The binder, an antibody Fv, covers a patch of short strands, acidic loops and exposed aromatic side chains on its target, a bacterial cysteine-rich CPCC domain-containing protein.

Target sequence: MKYTCPCCGYKTLDDEHLFDICDICFWEDDWGQFLDPRSTGANYVTLIEGQKNYIKFGACEYEMIPHVRKPTHDDVKDENWKPIDVYNAD

Starting binder: VH: EVQLVQSGAEVKKPGSSVKVSCKASGGNWRVRNFSWVRQAPGQGLEWMGVIKTVVGDTNYAQKFQGRVTITADESTSTAYMELSSLRSEDTAVYYCARQKRRNDLPVSWGQGTLVTVSS VL: NFMLTQPHSVSESPGKTVTISCTRSSGNDKDLSIQWYQQRPGSAPTTVIYEGLIRRSGVPDRFSGSIDSSSNSASLTISGLKTEDEADYYCQSSDESTERVVFGGGTKLTVL

Modelled complex:
């Protein structure tokens, strides 16, 4: 069973909020950053920033671009996932 | 679920070496930091060192510098700790632990490997 | 380098509250990031609190952490004590300049 990455919305994680790293966007699933999306933690960016970065350049952080992969038709995006309140920040 | 599974208990003679493995199941192995922590019988936790698997860098506690080697094999999702020139005081349970990508804390632990050093 | 000092043992009755202290011998407040681990007999340690305040996912909210920067210390507080809380508790921090990890000596919690 795969869990939803909070950053990109794809079901890539083998654990829920236990520091697994998404193959697609390279987000490390830190519970503290899930609870407070404006905090940093395992990632050098906030969850809100990571979500915006993924939309812009396909990774949670610029420095992680060499490590990510693009989603394929075999990847499952969580239909209930959406980015955190980004329309006011854009 | 992501799990850390360590190799089985070992009995070693003084002066020999031991190599303990730690296999991660699930997740993106390539970018994990792994540390090794030991615990002698009835004693506290003692950090030995870490490998940062993305860059291959290691950092060892001063006490173990020159005797410990920590490596990783990305193809098998396995980290290793080798301790040489074993003495009886090296008898301990050896734990591997996965660290956050932003370095400085273990967040999950293997089951431990008992290494006994005796004649 | 620095040391982390914990009381050797603490005890308290079921239902009560206990606080376990962890004091860093040197360093500054900017680097004070204390992790807390629980270790039951015969078992591996498990993370309960990280970065001084954050419970690991699945840890009951009766476990809490606090940081006192002025005294260079952290505390683990366990309210509503249960017998299954009886364990050894370790604090841990790291030295940002050397990237080396330091554990406290551990505290044995007895629930009477």
């Amino acid at each position: 069973m795969k869990y939803t990455c909070p950053c990109c919305g794809y079901k890539t994680l083998d654990d829920e909020h236990l520091f697994d790293i998404c193959d697609i966007c390279f987000w490390e699933d830190d519970w503290g950053q899930f609870l407070d999306p404006r905090s940093t933690g395992a990632n050098y960016v906030t969850l809100i920033e990571g979500q915006k970065n993924y939309i812009k350049f396909g990774a949670c952080e610029y420095e992680m671009i060499p490590h990510v992969r693009k989603p394929t038709h075999d990847d499952v995006k969580d239909e209930n996932w959406k980015p955190i309140d980004v329309y006011n920040a854009d | 679920e992501v799990q850390l599974v360590q190799s089985g208990a070992e009995v070693k003679k003084p002066g020999s070496s031991v190599k303990v493995s730690c296999k991660a199941s699930g997740g993106n192995w390539r970018v994990r930091n792994f540390s090794w922590v030991r615990q002698a019988p009835g004693q506290g936790l003692e950090w030995m060192g870490v490998i940062k698997t993305v860059v291959g860098d290691t950092n060892y506690a001063q006490k173990f510098q020159g005797r410990v080697t920590i490596t990783a094999d990305e193809s098998t999702s396995t980290a290793y700790m080798e301790l040489s020139s074993l003495r009886s005081e090296d008898t301990a349970v050896y734990y591997c632990a996965r660290q956050k990508r932003r370095n400085d804390l273990p967040v999950s632990w293997g089951q431990g490997t008992l290494v006994t050093v005796s004649s | 380098n620095f040391m982390l000092t914990q009381p050797h043992s603490v005890s308290e009755s079921p239902g009560k509250t206990v606080t376990i202290s962890c004091t860093r011998s040197s360093g500054n407040d900017k680097d004070l990031s204390i992790q807390w681990y629980q270790q039951r007999p015969g078992s591996a340690p498990t993370t309960v609190i990280y970065e001084g305040l954050i419970r690991r996912s699945g840890v009951p909210d009766r476990f809490s952490g606090s940081i006192d920067s002025s005294s260079n210390s952290a505390s683990l507080t366990i309210s509503g004590l249960k017998t299954e809380d009886e364990a050894d508790y370790y604090c841990q921090s790291s030295d940002e300049s050397t990237e080396r990890v330091v554990f406290g000596g551990g505290t044995k919690l007895t629930v009477l």

Every structure and every effect on binding described here comes from computation, not experiment. Residues are numbered sequentially along each chain, without an antibody numbering scheme. Each round makes replacements in the incumbent, the best design so far.

Round 1. Would you expect heavy-chain Gly26Ile/Arg101Lys with light-chain Tyr50Phe to loosen the binder's hold?

Prediction: Yes, it loosens, and the starting design stays. Heavy-chain Arg101 normally forms a salt bridge with target Glu61 and hydrogen-bonds to Asn43, while light-chain Tyr50 hydrogen-bonds to target Asp30 and the Gly32 backbone. Lysine's shorter reach and phenylalanine's missing hydroxyl could disrupt these bonds, but the variant cannot be placed reliably on the target.

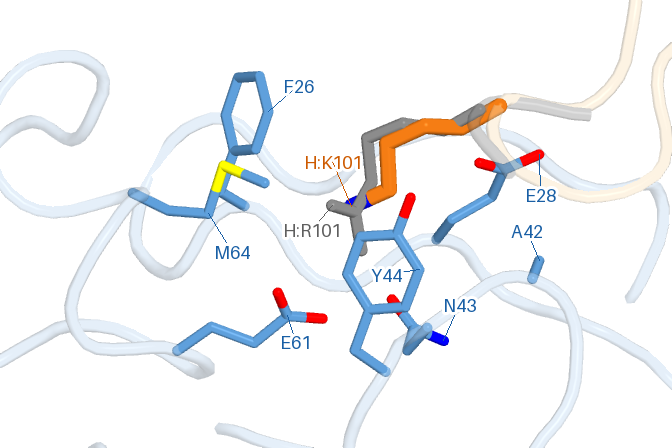
Heavy-chain Arg101Lys, with the old side chain gray, the new one orange, and target residues including Glu28, Asn43 and Glu61 blue. The close-ups each come from a single predicted structure, whose polar contacts are dashed; the description keeps to bonds found in a majority of the models.

Round 2. Would heavy-chain Val31Phe/Arg32Tyr/Lys100Ala be worth keeping?

Prediction: Yes, modelled binding improves greatly, making this the incumbent. Heavy-chain Phe31 extends valine's contact with target Phe26 to Ile21 and Asp23. Heavy-chain Tyr32 trades a salt bridge to target Asp20 for a hydrogen bond and rests against Ile21, while heavy-chain Ala100 gives up lysine's salt bridge to target Asp30. Aromatic packing may outweigh the lost charge pairs, though no replacement can be credited alone.

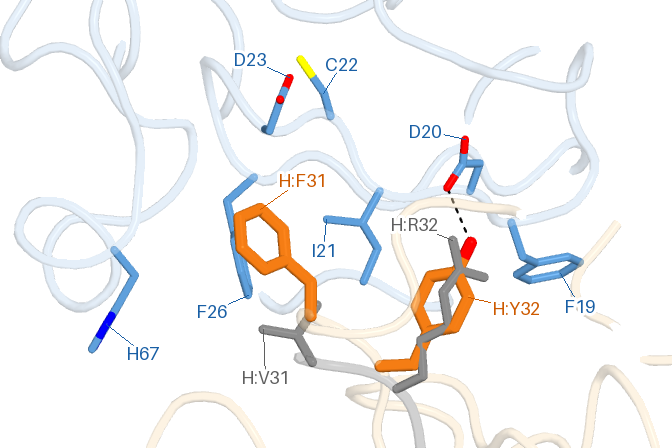
Heavy-chain Val31Phe/Arg32Tyr beside target Asp20, Ile21, Asp23 and Phe26.

Round 3. True or false: heavy-chain Val55Tyr would outperform the incumbent in binding.

Prediction: False, it is expected to underperform by a wide margin. Valine only grazes target His67, and tyrosine brushes Glu63, Met64 and His67 without settling against them. Heavy-chain Phe31 also loses contact with target Asp23, and light-chain Glu51 approaches the similarly charged target Asp30.

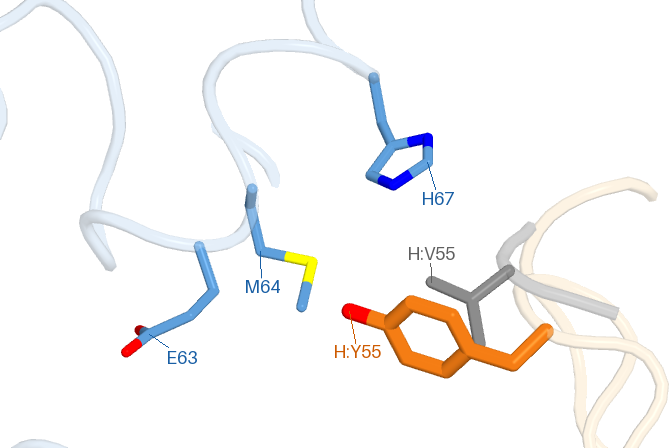
Heavy-chain Val55Tyr near target Glu63, Met64 and His67.

Round 4. I'm curious: does heavy-chain Gly27Tyr/Asn28Glu/Val54Ile leave the target bound more firmly?

Prediction: No, far less firmly in the model. Heavy-chain Gly27's backbone hydrogen bond to target Asp14 disappears, as do heavy-chain Asn28's bonds to target Asp20 and Ile21. The isoleucine keeps target His67 but loses Phe26. The glutamate finds no stable partner and may be repelled by this acidic patch.

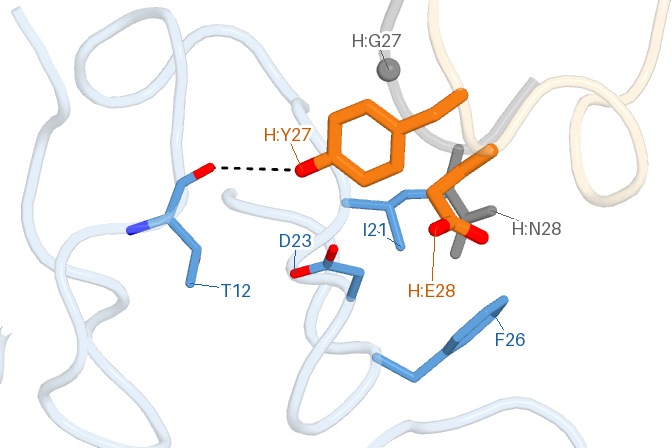
Heavy-chain Gly27Tyr/Asn28Glu near target Thr12, Ile21 and Asp23, with the old binder laid onto the new pose.

Round 5. How would heavy-chain Arg102Pro/Leu105Asn with light-chain Ile54Leu change engagement with the target?

Prediction: It sharply weakens computed engagement. Proline still lies against target Ala42 and Tyr44 but, having no hydrogen-bond donor, loses arginine's bonds along Thr40 to Asn43. Heavy-chain Asn105 forfeits leucine's contact with target Phe19, and light-chain Leu54 only skims target Gly32, where isoleucine packed.

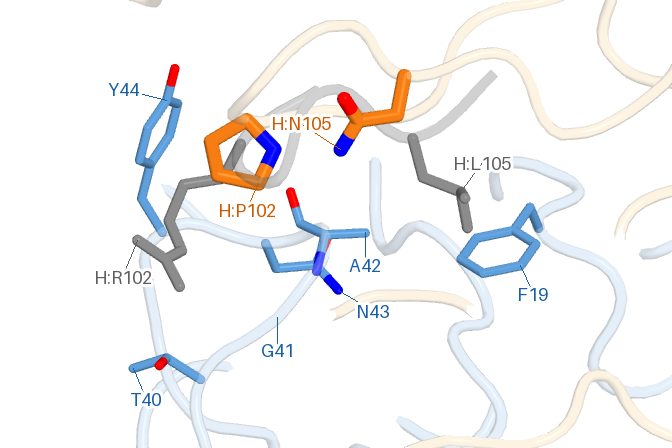
Heavy-chain Arg102Pro/Leu105Asn with target Phe19 and Thr40 through Tyr44.

Round 6. Would you expect heavy-chain Asn28Arg to loosen the hold?

Prediction: Yes, the modelled hold loosens, despite new salt bridges to target Asp14, Asp20 and Asp23. Arginine sits near the positive target Lys2, asparagine's hydrogen bonds are lost, and heavy-chain Gly27 releases target Asp14. The loop's backbone-mediated bonds may matter more than added charge pairs.

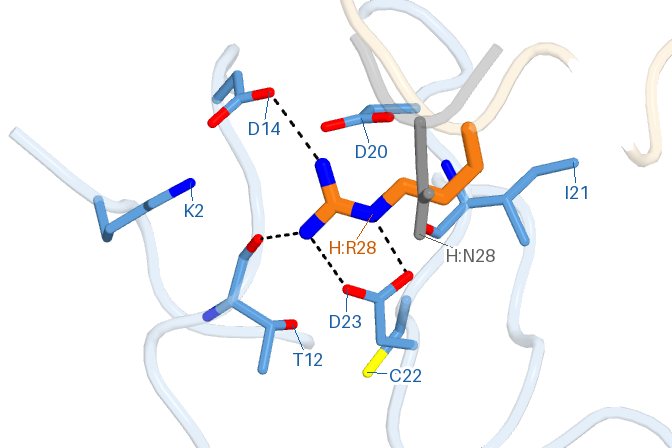
Heavy-chain Asn28Arg among target Lys2, Asp14, Asp20 and Asp23.

Round 7. If light-chain Ser33Ala/Arg56Tyr were adopted, would it be worth keeping?

Prediction: Yes, computed binding improves, and the pair joins the incumbent. Light-chain Arg56 has no lasting contact going into this round, whereas tyrosine leans on target Phe19. That aromatic contact is the likelier explanation, since light-chain position 33 has no steady partner in either form, but an indirect contribution remains possible.

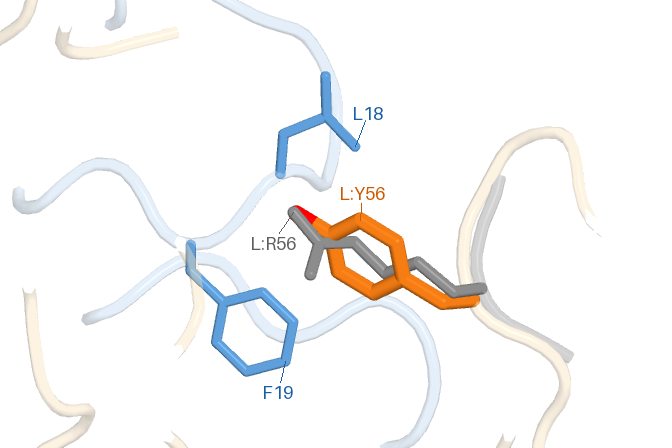
Light-chain Arg56Tyr beside target Leu18 and Phe19.

Round 8. True or false: heavy-chain Arg101Asp/Arg102Asn/Asn103Ile would outperform the incumbent.

Prediction: False, it would fall far behind. In the incumbent, heavy-chain Arg101 pairs with target Glu28 and Glu61, while its two edited neighbours cover target Gly41 to Tyr44. No trustworthy pose emerges for the variant, though an aspartate facing those glutamates would plausibly be repelled.

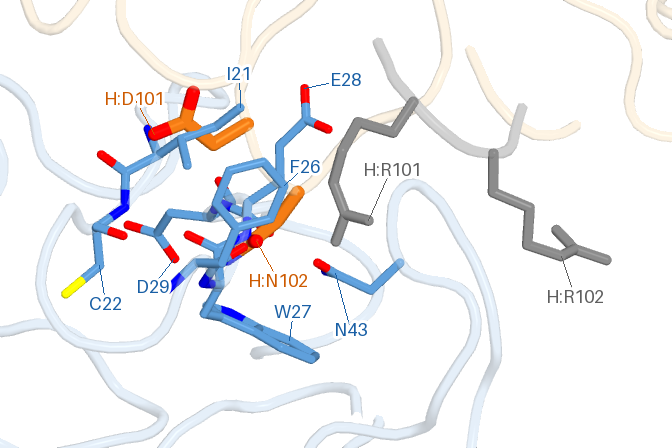
Heavy-chain Arg101Asp/Arg102Asn near target Phe26, Glu28 and Asn43, with the variant laid onto the earlier design's pose.

Round 9. I'd welcome your insight: does heavy-chain Phe31Leu/Tyr32Trp with light-chain Tyr56Arg hold the target more firmly?

Prediction: No, the expected hold is much weaker. The light-chain arginine touches target Leu18 instead of Phe19. Leucine keeps phenylalanine's partners, and tryptophan still hydrogen-bonds to target Asp20 but no longer packs against it. These modest changes do not fully explain so large a drop.

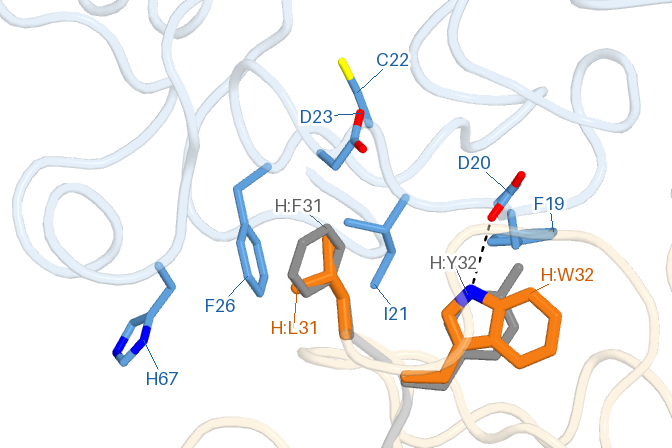
Heavy-chain Phe31Leu/Tyr32Trp beside target Asp20, Ile21, Asp23 and Phe26.

Round 10. How would heavy-chain Phe31Ile/Arg102Gly/Asn103His change engagement?

Prediction: It greatly weakens modelled engagement. Isoleucine retains target Phe26 but loses Ile21 and Asp23, and glycine keeps only the backbone bond to target Ala42. Heavy-chain Asn28 also loses hydrogen bonds. Histidine adds contacts with target Phe19, Asp30 and Ala42, apparently too little to compensate.

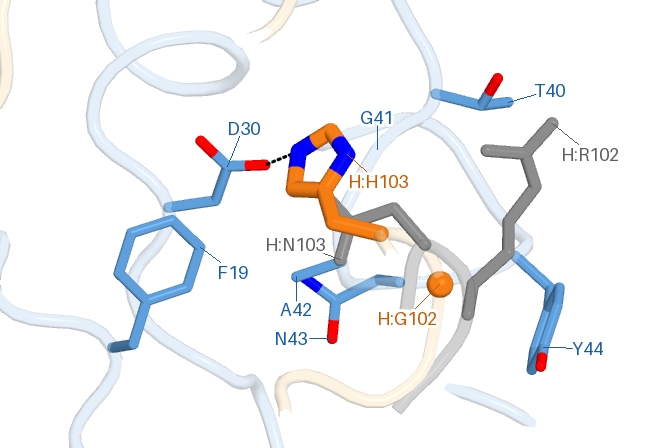
Heavy-chain Arg102Gly/Asn103His with target Phe19, Asp30, Gly41 and Ala42.

Round 11. Would you expect heavy-chain Val55Tyr to loosen the present incumbent's hold?

Prediction: Yes, the computed hold loosens. Tyrosine again makes only glancing contact with target Glu63, Met64 and His67. This time nothing else shifts, so the disturbances of round 3 cannot be the whole story, and the contacts leave the loss unexplained.

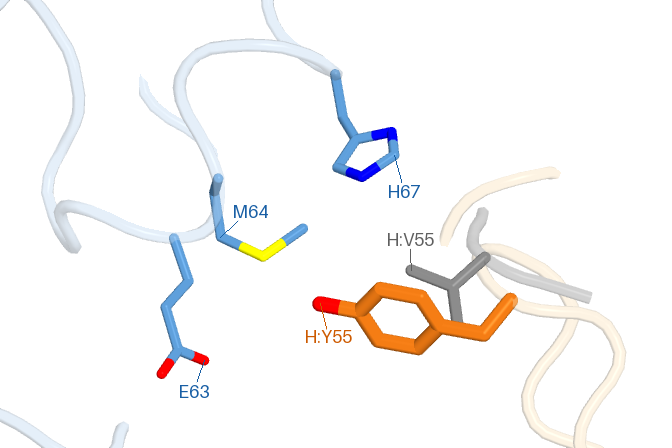
Heavy-chain Val55Tyr alongside target Glu63, Met64 and His67.

Round 12. Would heavy-chain Asn103Met be worth adopting?

Prediction: No, binding is expected to decline. Asparagine rests on target Gly41, and methionine reaches Phe19 and Ala42 as well. The contacts show no obvious penalty; perhaps a small polar residue suits the loop better.

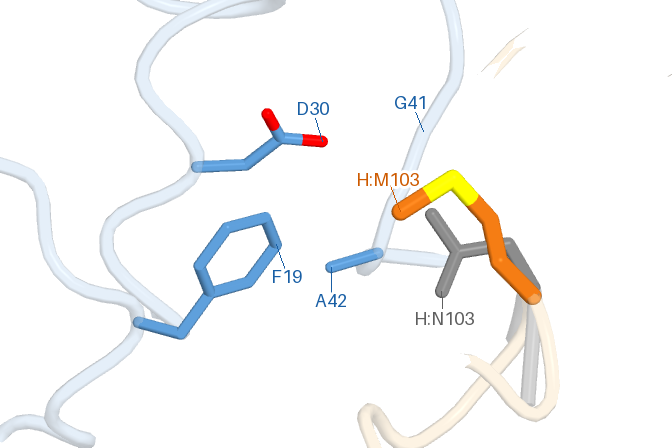
Heavy-chain Asn103Met near target Phe19, Gly41 and Ala42.

Round 13. True or false: heavy-chain Val55Phe/Ala100Glu/Asn103His would outperform the incumbent.

Prediction: False, it would underperform badly. Phenylalanine gains packing against target Met64 and His67, and histidine bonds to the Gly41 backbone. Glutamate bonds to target Ala42 but brings negative charge close to Asp30, while heavy-chain Arg102 loses its own backbone bond to that alanine. Repulsion and the lost bond may outweigh the gains.

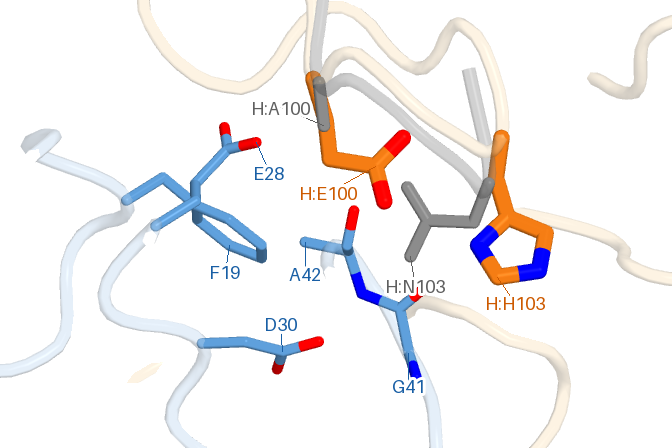
Heavy-chain Ala100Glu/Asn103His with target Phe19, Asp30, Gly41 and Ala42.

Round 14. I wonder, does heavy-chain Val54His/Asn103Trp leave the target bound more firmly?

Prediction: No, much less firmly, as modelled. Histidine keeps valine's partners, target Phe26 and His67. Tryptophan gains a hydrogen bond to the target Gly41 backbone, while heavy-chain Arg102 loses its bond there and its packing against target Asn43. The bulky ring may be displacing its neighbour.

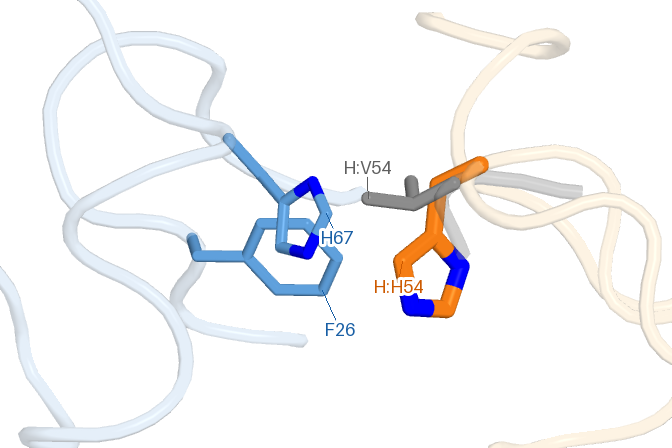
Heavy-chain Val54His beside target Phe26 and His67.

Round 15. How would heavy-chain Pro106Leu change engagement?

Prediction: It strengthens computed engagement, and the variant becomes the incumbent. Neither residue touches the target consistently, so contacts do not explain the gain. Removing proline's backbone constraint might help the heavy-chain CDR3 loop settle.

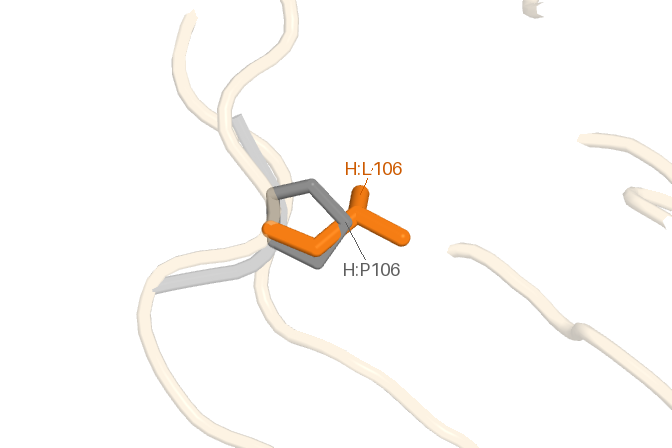
Heavy-chain Pro106Leu, with no target residue close enough to be drawn.

The best design carries heavy-chain Val31Phe/Arg32Tyr/Lys100Ala/Pro106Leu and light-chain Ser33Ala/Arg56Tyr. Its interface is confidently modelled, and it is predicted to bind far better than the start.

Final binder: VH: EVQLVQSGAEVKKPGSSVKVSCKASGGNWRFYNFSWVRQAPGQGLEWMGVIKTVVGDTNYAQKFQGRVTITADESTSTAYMELSSLRSEDTAVYYCARQARRNDLLVSWGQGTLVTVSS VL: NFMLTQPHSVSESPGKTVTISCTRSSGNDKDLAIQWYQQRPGSAPTTVIYEGLIRYSGVPDRFSGSIDSSSNSASLTISGLKTEDEADYYCQSSDESTERVVFGGGTKLTVL

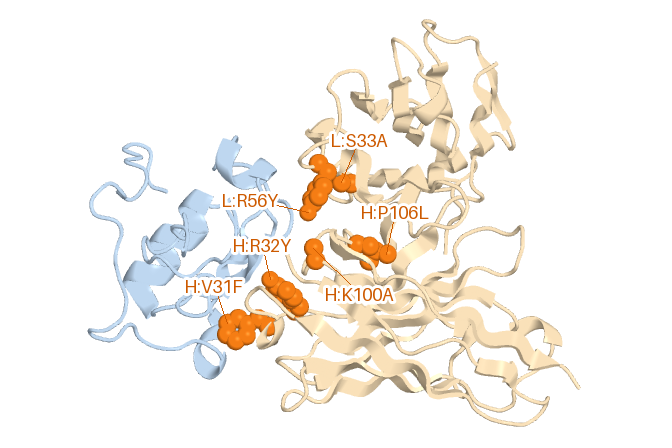
The whole final complex, target pale blue and binder pale orange, with side chains that differ from the start as orange spheres.

What does this target want from a binder?

The predictions favor nonpolar cover for target Phe19, Ile21 and Phe26. Aromatic heavy-chain Phe31 and Tyr32 cover the isoleucine, and heavy-chain Phe31 and Val54 meet target Phe26. Heavy-chain Arg98, Ala100, Leu105 and Val107 join light-chain Tyr50 and Tyr56 around target Phe19. The predictions also favor arginines at heavy-chain 101 and 102, for target Glu61 and the Gly41 to Tyr44 loop, and heavy-chain Gly27 for its backbone bond. These preferences rest on grouped replacements or contacts alone.

Single replacements speak more directly, favoring heavy-chain Asn28 over arginine, Val55 over tyrosine, Asn103 over methionine and Leu106 over proline. The predictions argue against extra bulk at heavy-chain 55 and 103 and, less certainly, against acidic residues at heavy-chain 28, 100 and 101. Even on this acidic surface, added salt bridges do not guarantee better predicted binding.